Mutating a nanobody against a bacterial cupin

The target is a cupin type-2 domain-containing protein from Novosphingobium endophyticum, possibly just one domain of it. The binding site combines beta strands, a helix and nearby loops, with both charged and hydrophobic side chains.

Target sequence: MPRSDALDFPRGGIQARYIELPKDELLAVYLQQGIPGHDAQGFHRTGTLDLVLLLEGRLRLLLDEGEVVLEPGDVVVQRDTNHAWRAGDDPARCFVVVSRPEDLP

The binder is a 116-residue nanobody, numbered sequentially rather than by an antibody scheme.

Starting binder sequence: EVQLVESGGGLVQAGGSLGLSCSASGLIFPFNTLGWYRQAPGKQREFVARIYSFGRAEYADTVKGRFTISRDNAKNTVYLQMNSLKPEDTAVYYCSSEFNFIYRYWGQGTLVTVSS

Co-folded model of the target and the binder:
Amino acid sequence: MPRSDALDFPRGGIQARYIELPKDELLAVYLQQGIPGHDAQGFHRTGTLDLVLLLEGRLRLLLDEGEVVLEPGDVVVQRDTNHAWRAGDDPARCFVVVSRPEDLP
Amino acid sequence: EVQLVESGGGLVQAGGSLGLSCSASGLIFPFNTLGWYRQAPGKQREFVARIYSFGRAEYADTVKGRFTISRDNAKNTVYLQMNSLKPEDTAVYYCSSEFNFIYRYWGQGTLVTVSS
Repeated sequence: MPRSDALDFPRGGIQARYIELPKDELLAVYLQQGIPGHDAQGFHRTGTLDLVLLLEGRLRLLLDEGEVVLEPGDVVVQRDTNHAWRAGDDPARCFVVVSRPEDLP
Repeated sequence: EVQLVESGGGLVQAGGSLGLSCSASGLIFPFNTLGWYRQAPGKQREFVARIYSFGRAEYADTVKGRFTISRDNAKNTVYLQMNSLKPEDTAVYYCSSEFNFIYRYWGQGTLVTVSS
């Protein structure tokens, strides 16, 4: 059985990665099947500070209260919020810097 | 449930080649970053290679030019072609899958032994 690890670096560490977020239609299929750590609408928390740069596509960041719309070139700093992503009709591609601070839960 | 099953490990002489494959199930594969890690006896698991959903590959310095990672999304499979193998490449090789930088899944591993 594969094991799921939420993060692959120690607290106090930092990593940079590219990610691609599926279009909404495909995301809905994945959510129906279950994604670890995500609720049925894709909301999740990571215990991290994330700097997210949108490179391609359009991206909605859903929060417990409200949402933010990102266009290519926009940057958002995600401070360990309960959040979900929505790419709309096409996939979105981001560059992400993830920090796992010592003082987050 | 996500499952990763590695195959292709074995014994090979130094200078030789070996191809590893990893079959994945659990359906978020096309958007996952896929990778290979390895662990030699008494050492920590170390990064070998990763390939992003859009095809960009990254390699550890110790394997650049010798190893090639690739993926076939239609077959839910990631591959590691290992050429010019050295005794220090001896390790258990683990396939990995990572969704949105948050969750990483591991296979059970396949042993590669490189004899001098």

All structures here are computed, and every verdict rests on a predicted interface rather than a measured affinity. Each mutant alters the binder and is compared with the current lead, initially the starting design.

1. What does Phe31→Leu + Glu98→Met do to the binder's affinity for the target? Prediction: Lowers it sharply. In the current lead, CDR1's Phe31 rests against target Glu20, Pro22, Leu26, Tyr30 and Pro91, while CDR3's Glu98 forms a salt bridge with target Arg17. The mutant cannot be placed reliably. Methionine cannot supply that charge pairing, a plausible cost, though the two mutations are not tested separately.

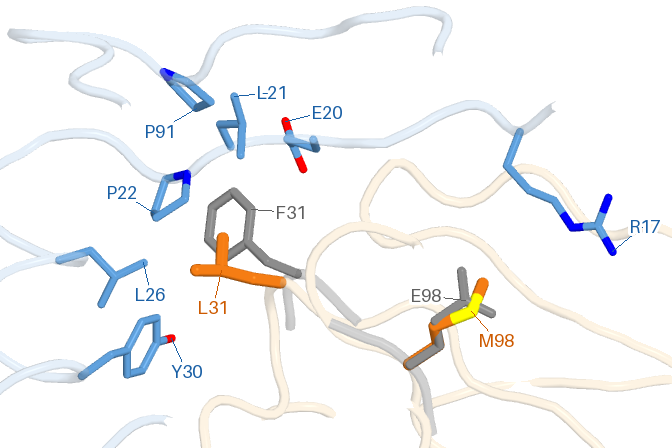
Phe31→Leu + Glu98→Met near target Arg17, Glu20 and Tyr30, with old side chains gray, new ones orange and target residues blue. Only one of the repeated predictions is pictured each time, with dashes for its possible hydrogen bonds; a bond that most other predictions lack is treated as absent in the text.

2. Could Phe54→Asp give the binder a tighter hold on the target? Prediction: No, a far looser hold. Phe54 in CDR2 lies against target Tyr18 and Arg93, and the mutant finds no dependable pose. Aspartate could in principle pair with arginine, but the broad aromatic surface probably matters more.

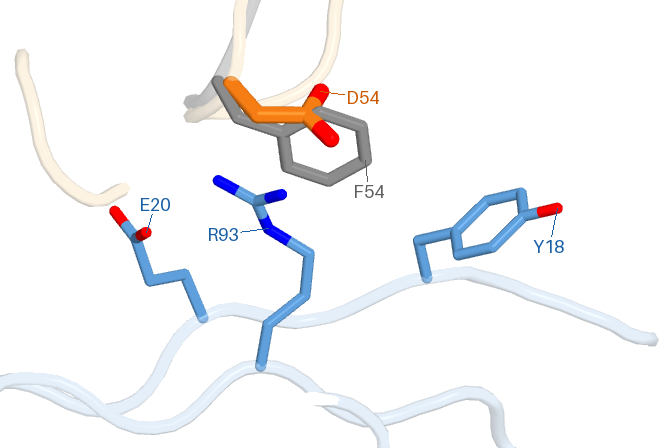
Phe54→Asp laid onto the current lead's pose, beside target Tyr18, Glu20 and Arg93.

3. Does Phe99→Leu make this binder stickier to the target? Prediction: No, about equally sticky. Phe99 in CDR3 presses on target Ile35, which leucine only grazes. The ring seems dispensable, but the current lead stays.

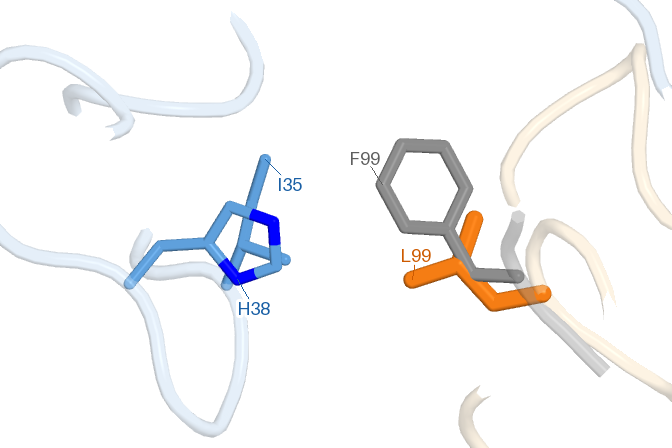
Phe99→Leu near target Ile35 and His38.

4. What does Ile28→Thr + Phe31→Lys + Tyr52→Ile do to affinity? Prediction: Lowers it greatly. Binder Ile28 meets target Tyr30, Phe31 covers the patch around target Pro22 and Leu26, and CDR2's Tyr52 lies on target Tyr18. The mutant's placement is uncertain. Making CDR1 more polar against a largely hydrophobic patch may hurt, as may losing the Tyr52 ring.

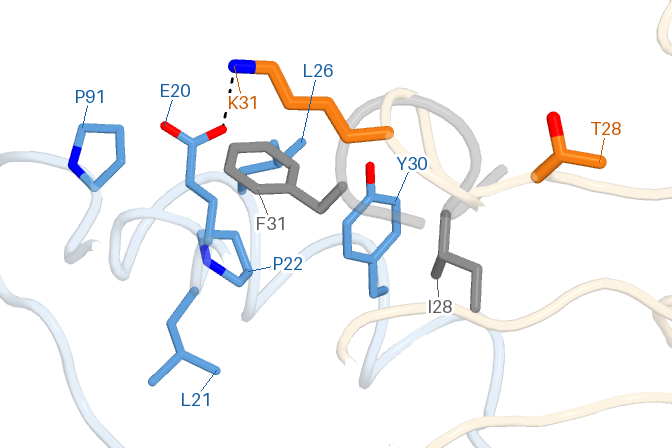
Phe31→Lys + Ile28→Thr near target Pro22, Leu26 and Tyr30.

5. Could Leu27→Val + Arg50→Lys + Tyr52→Phe tighten the hold? Prediction: No, it is much looser. Binder Leu27 touches target Gln33, Arg50 in CDR2 lies along target Arg17 despite their like charges, and Tyr52 meets target Tyr18. Each swap is chemically conservative, yet no trustworthy complex emerges, and the contacts do not single out a cause.

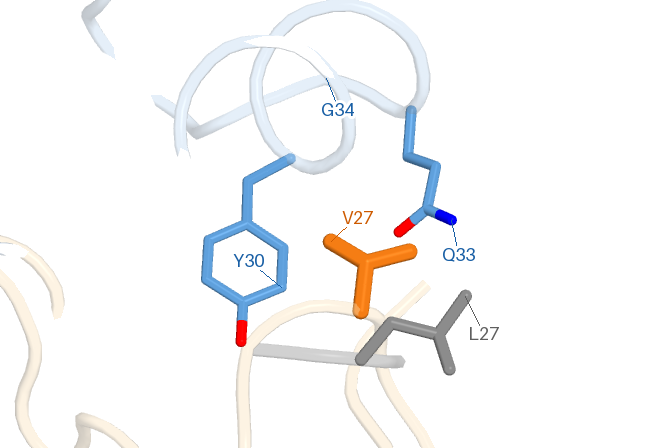
Leu27→Val laid onto the current lead's pose, near target Tyr30, Gln33 and Gly34.

6. Does Arg50→Ser + Arg104→Tyr make the binder stickier? Prediction: No, less sticky. Both binder arginines sit near target Arg17, and CDR3's Arg104 also has a salt bridge to target Asp8 and a backbone hydrogen bond to target Asp5. The mutant has no well-defined pose. Any relief of repulsion seems outweighed by lost packing or charge pairing.

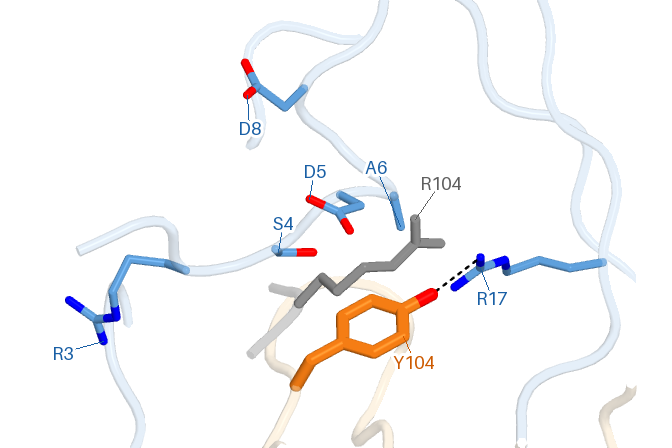
Arg104→Tyr near target Asp5, Asp8 and Arg17.

7. What does Phe31→Met + Phe54→Glu do to affinity? Prediction: Lowers it steeply. The binder gives up one ring against target Pro22, Leu26 and Tyr30 and another against target Tyr18 and Arg93, and its position becomes unclear. Together with mutant 2, this suggests that an acid suits position 54 poorly, though Met31 may contribute.

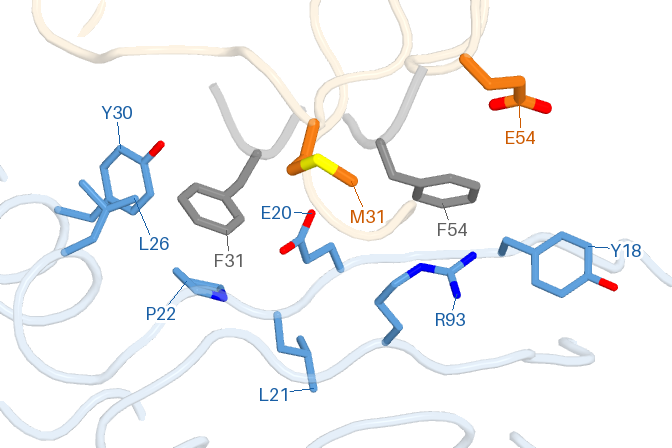
Phe31→Met + Phe54→Glu near target Tyr18, Leu26, Tyr30 and Arg93.

8. Could Pro30→Gly + Phe99→Ile + Tyr103→Pro give a tighter hold? Prediction: No, a far looser one. Binder Pro30 only brushes target Tyr30, and Phe99 meets target Ile35. CDR3's Tyr103 contacts target Ala6, Pro36, Gly37 and His38, hydrogen-bonding to the Pro36 backbone. No convincing pose remains. Removing that ring, or reshaping the loops by changing where prolines fall, could be responsible.

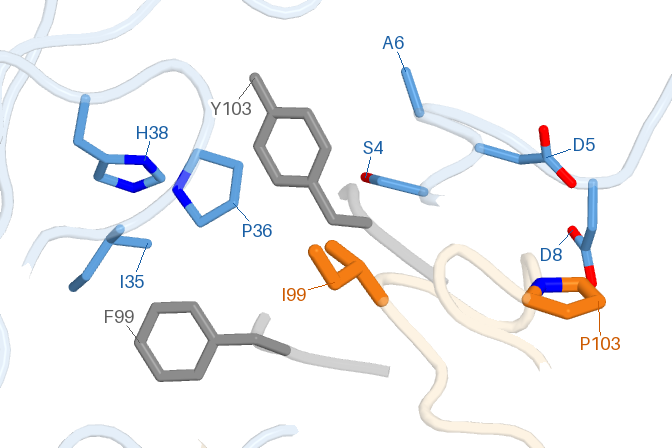
Tyr103→Pro + Phe99→Ile laid onto the current lead's pose, near target Ile35, Pro36 and His38.

9. Does Phe101→Met + Ile102→Ala make the binder stickier? Prediction: Yes, stickier. In CDR3, Met101 keeps phenylalanine's contacts with target Ile19 and Val98 and trades target Val96 for Arg17. Ala102 loses isoleucine's contact with target Thr46 and skims target Ala6 and His38. Binder Asn100 now meets target Ile19 and hydrogen-bonds to the target Glu20 backbone, while some packing on target Ser4 and Ala6 disappears. Slimmer side chains may let the loop settle better. The pair is carried forward into the current lead.

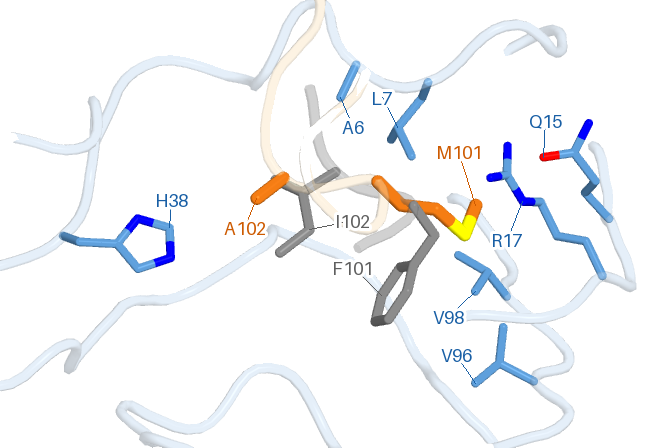
Phe101→Met + Ile102→Ala near target Ala6, Arg17, His38 and Val98.

10. What does Phe31→Leu + Phe99→Leu + Tyr103→Phe do to affinity? Prediction: Raises it. Binder residue 31 moves from target Pro22 and Leu26 to Tyr30. Leu99 adds target Pro22 to its existing partners, Tyr30 and Ile35, and Phe103 stays on target Ile35 and Pro36. Binder Thr33 and Tyr52 gain contacts with target Glu20, while Asn100 loses its recent ones and Arg104 stops packing on target Asp8. The gain may reflect this resettling, and no one mutation can be credited. All three join the current lead.

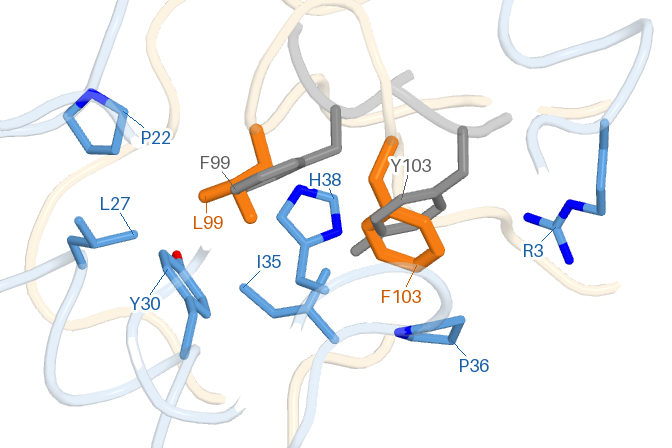
Phe99→Leu + Tyr103→Phe near target Pro22, Tyr30, Ile35 and Pro36.

11. Could Tyr52→Trp + Ser53→Asp tighten the hold? Prediction: No, it loosens greatly. Binder Tyr52 lies on target Tyr18 and Glu20 and hydrogen-bonds to the Tyr18 backbone. Ser53 bonds to target Glu20 through both backbone and side chain. The mutant cannot be positioned with confidence. Larger residues may crowd this spot, and aspartate would face another acid.

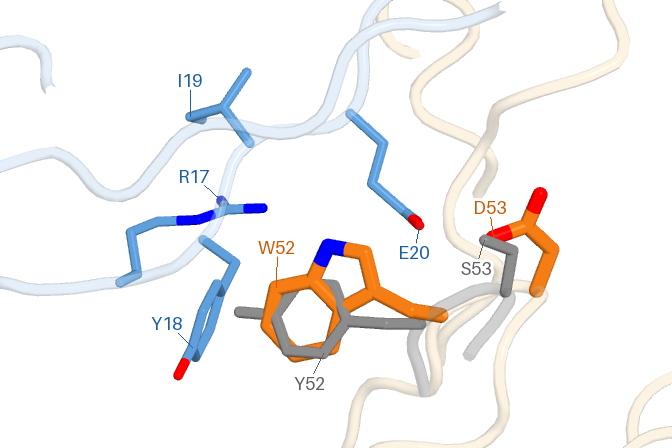
Tyr52→Trp + Ser53→Asp laid onto the current lead's pose, beside target Tyr18 and Glu20.

12. Does Leu31→Val + Thr33→Leu make the binder stickier? Prediction: No, less sticky. In CDR1, Val31 loses leucine's contact with target Tyr30 and just reaches target Leu26. Leu33 keeps the backbone hydrogen bond to target Glu20 but lacks threonine's hydroxyl for the side-chain one. Binder Tyr37 and Arg50 also lose contacts with target Asp8 and Arg17, respectively. New packing elsewhere apparently does not compensate.

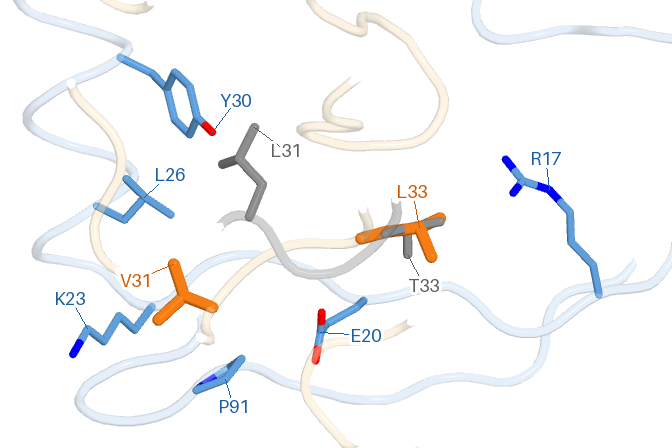
Thr33→Leu + Leu31→Val near target Glu20, Leu26 and Tyr30.

13. What does Leu27→Ile do to affinity? Prediction: Lowers it sharply. CDR1's Leu27 has no consistent partner in the current lead, whereas isoleucine touches target Gln33. However, binder Thr33 loses its backbone bond to target Glu20, Tyr37 its packing on target Asp8, and Asn100 its bond to target His38. Branching near the backbone may reshape the loop and disturb distant contacts.

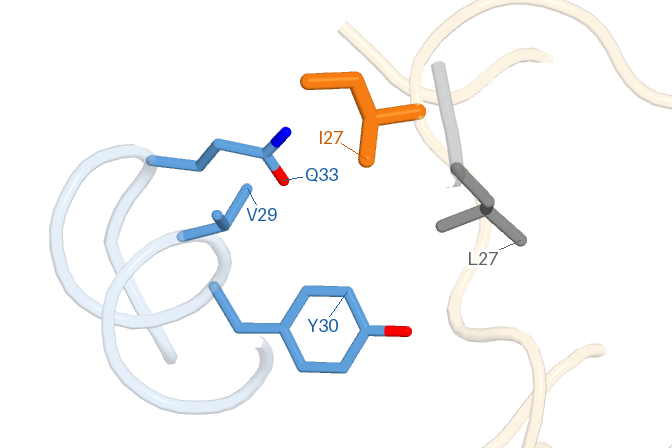
Leu27→Ile near target Val29, Tyr30 and Gln33.

14. Could Arg104→Lys give a tighter hold? Prediction: No, the hold stays similar. The side chain's hydrogen bond moves from the backbone of target Asp5 to that of Ala6, its charge stays near target Arg17, and binder Trp106 gains contact with target Ser4. Either long, basic residue seems adequate, and the current lead keeps arginine.

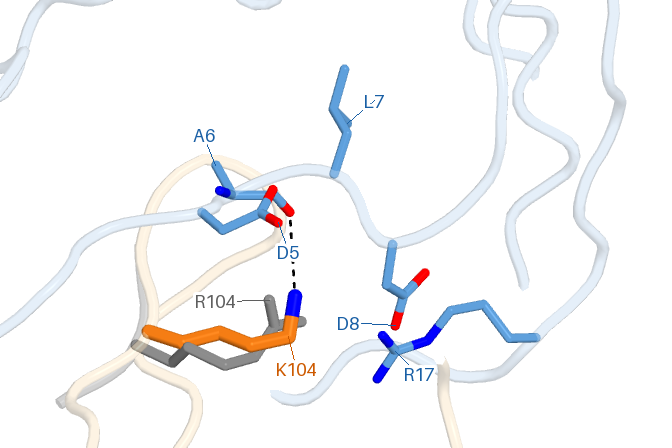
Arg104→Lys near target Asp5, Ala6 and Arg17.

15. Does Arg50→Lys make the binder stickier? Prediction: No, far less sticky. Binder Arg50 now forms a salt bridge with target Asp8 while lying against target Arg17. Lysine keeps the charge but yields no reliable pose, suggesting that arginine's reach and flat guanidinium group matter. This may also help explain mutants 5 and 6.

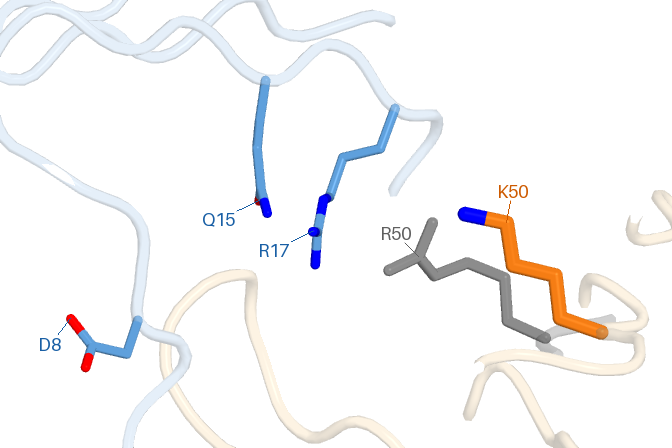
Arg50→Lys near target Asp8, Gln15 and Arg17.

16. What does Tyr52→Trp + Ser53→Lys do to affinity? Prediction: Lowers it greatly. These binder positions hydrogen-bond to target Tyr18 and Glu20 in the current lead, and the mutant's placement is unresolved. Lysine could complement the glutamate, yet this pair fares poorly, like mutant 11. The shared tryptophan, the loss of serine, or both may be the cause.

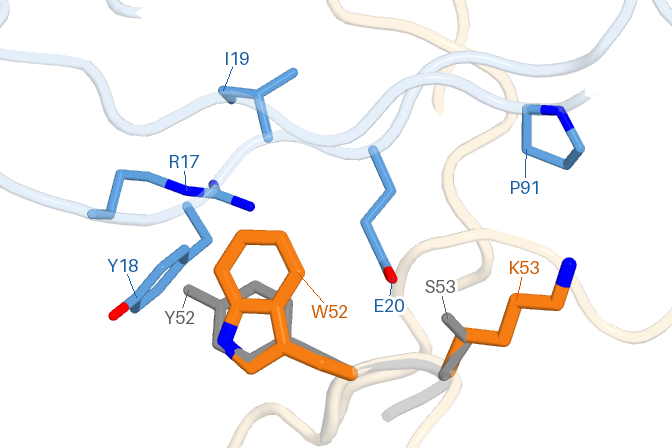
Tyr52→Trp + Ser53→Lys laid onto the current lead's pose, beside target Tyr18 and Glu20.

17. Could Asn32→Leu tighten the hold? Prediction: Yes, a tighter hold. Asn32 in CDR1 rests only on target Glu20, while leucine also reaches target Leu21, Pro22 and Pro91. A nonpolar side chain probably fills this hydrophobic niche better than an amide. Leu32 enters the current lead.

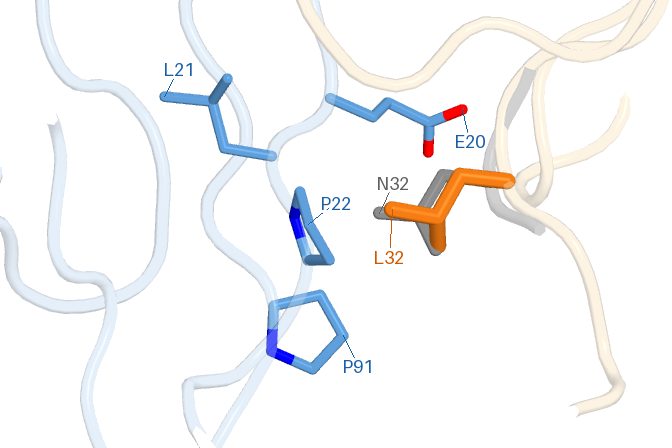
Asn32→Leu near target Glu20, Leu21, Pro22 and Pro91.

18. Does Leu32→Arg + Ser53→Lys make the binder stickier? Prediction: No, much less sticky. The mutations replace leucine's packing around target Pro22 and Pro91 and serine's hydrogen bonding to target Glu20, and no credible pose results. Long, charged side chains may fit these spaces poorly, even beside an acid.

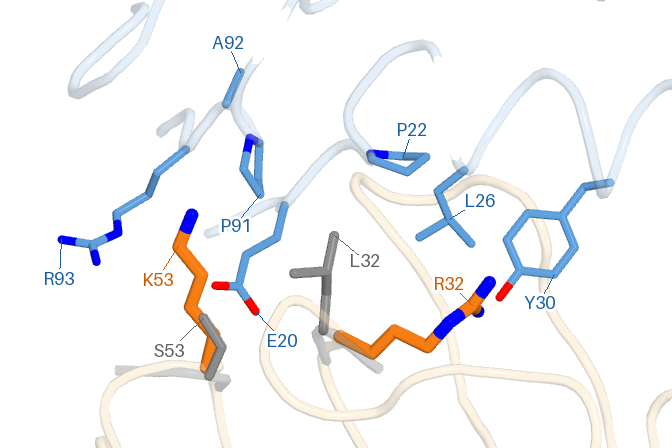
Leu32→Arg + Ser53→Lys laid onto the current lead's pose, near target Glu20, Pro22 and Pro91.

19. What does Leu32→Asn + Leu99→Phe + Ala102→Arg do to affinity? Prediction: Lowers it steeply. Asn32 retains none of leucine's steady contacts, and Phe99 keeps target Ile35 but loses Pro22 and Tyr30. Where alanine met target His44, Arg102 gains a salt bridge to target Asp50, packing on Thr46 and a backbone bond to Leu7. The binder shifts, breaking its hydrogen bonds from Thr33 to target Glu20 and from Tyr37 to target Asp8. The new contacts apparently cannot repay those losses.

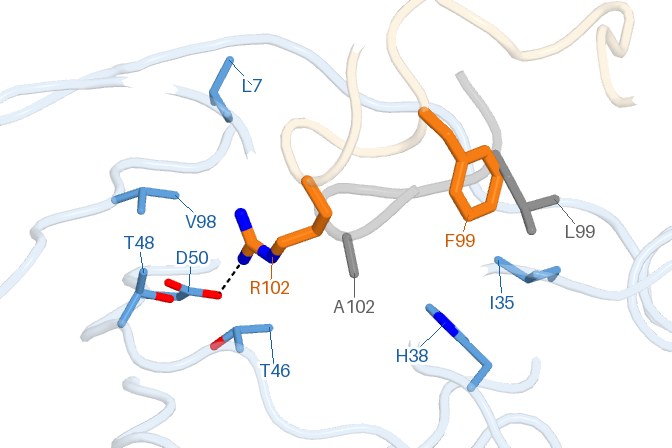
Ala102→Arg + Leu99→Phe near target Leu7, Ile35, Thr46 and Asp50.

The best design overall is mutant 17, carrying Phe31→Leu + Asn32→Leu + Phe99→Leu + Phe101→Met + Ile102→Ala + Tyr103→Phe. It is predicted to bind far better than the starting design, with a confidently modelled interface.

Final binder sequence: EVQLVESGGGLVQAGGSLGLSCSASGLIFPLLTLGWYRQAPGKQREFVARIYSFGRAEYADTVKGRFTISRDNAKNTVYLQMNSLKPEDTAVYYCSSELNMAFRYWGQGTLVTVSS

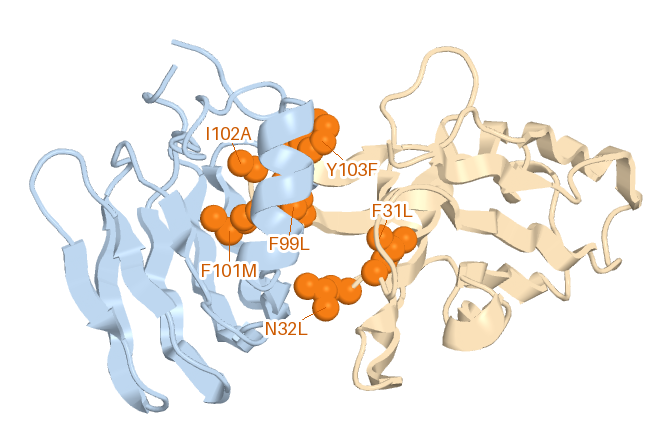
The final complex, with the target pale blue, the binder pale orange and side chains that differ from the start as orange spheres.

What does this target want from a binder? The predictions favor hydrophobic packing around a set of polar anchors. The clearest gain is binder Leu32 against target Leu21, Pro22 and Pro91. In CDR3, they favor Leu99 against target Pro22, Tyr30 and Ile35, Met101 against target Ile19 and Val98, a small Ala102, and Phe103 on target Ile35 and Pro36, although these gains come in groups.

They also favor keeping binder Tyr52 and Phe54 on target Tyr18, with the small hydroxyl residues Thr33 and Ser53 bonding to target Glu20. Binder Glu98 pairs with target Arg17, and Arg50 and framework Tyr37 hold target Asp8. Position 50 appears to need arginine itself, whereas 104 accepts lysine.

The predictions argue against acids at binder position 54, isoleucine at 27, and combinations that put bulkier or charged residues at 32, 52 and 53. Even a conservative swap or a new salt bridge can accompany weaker predicted binding when the anchors on target Glu20 and Asp8 slip.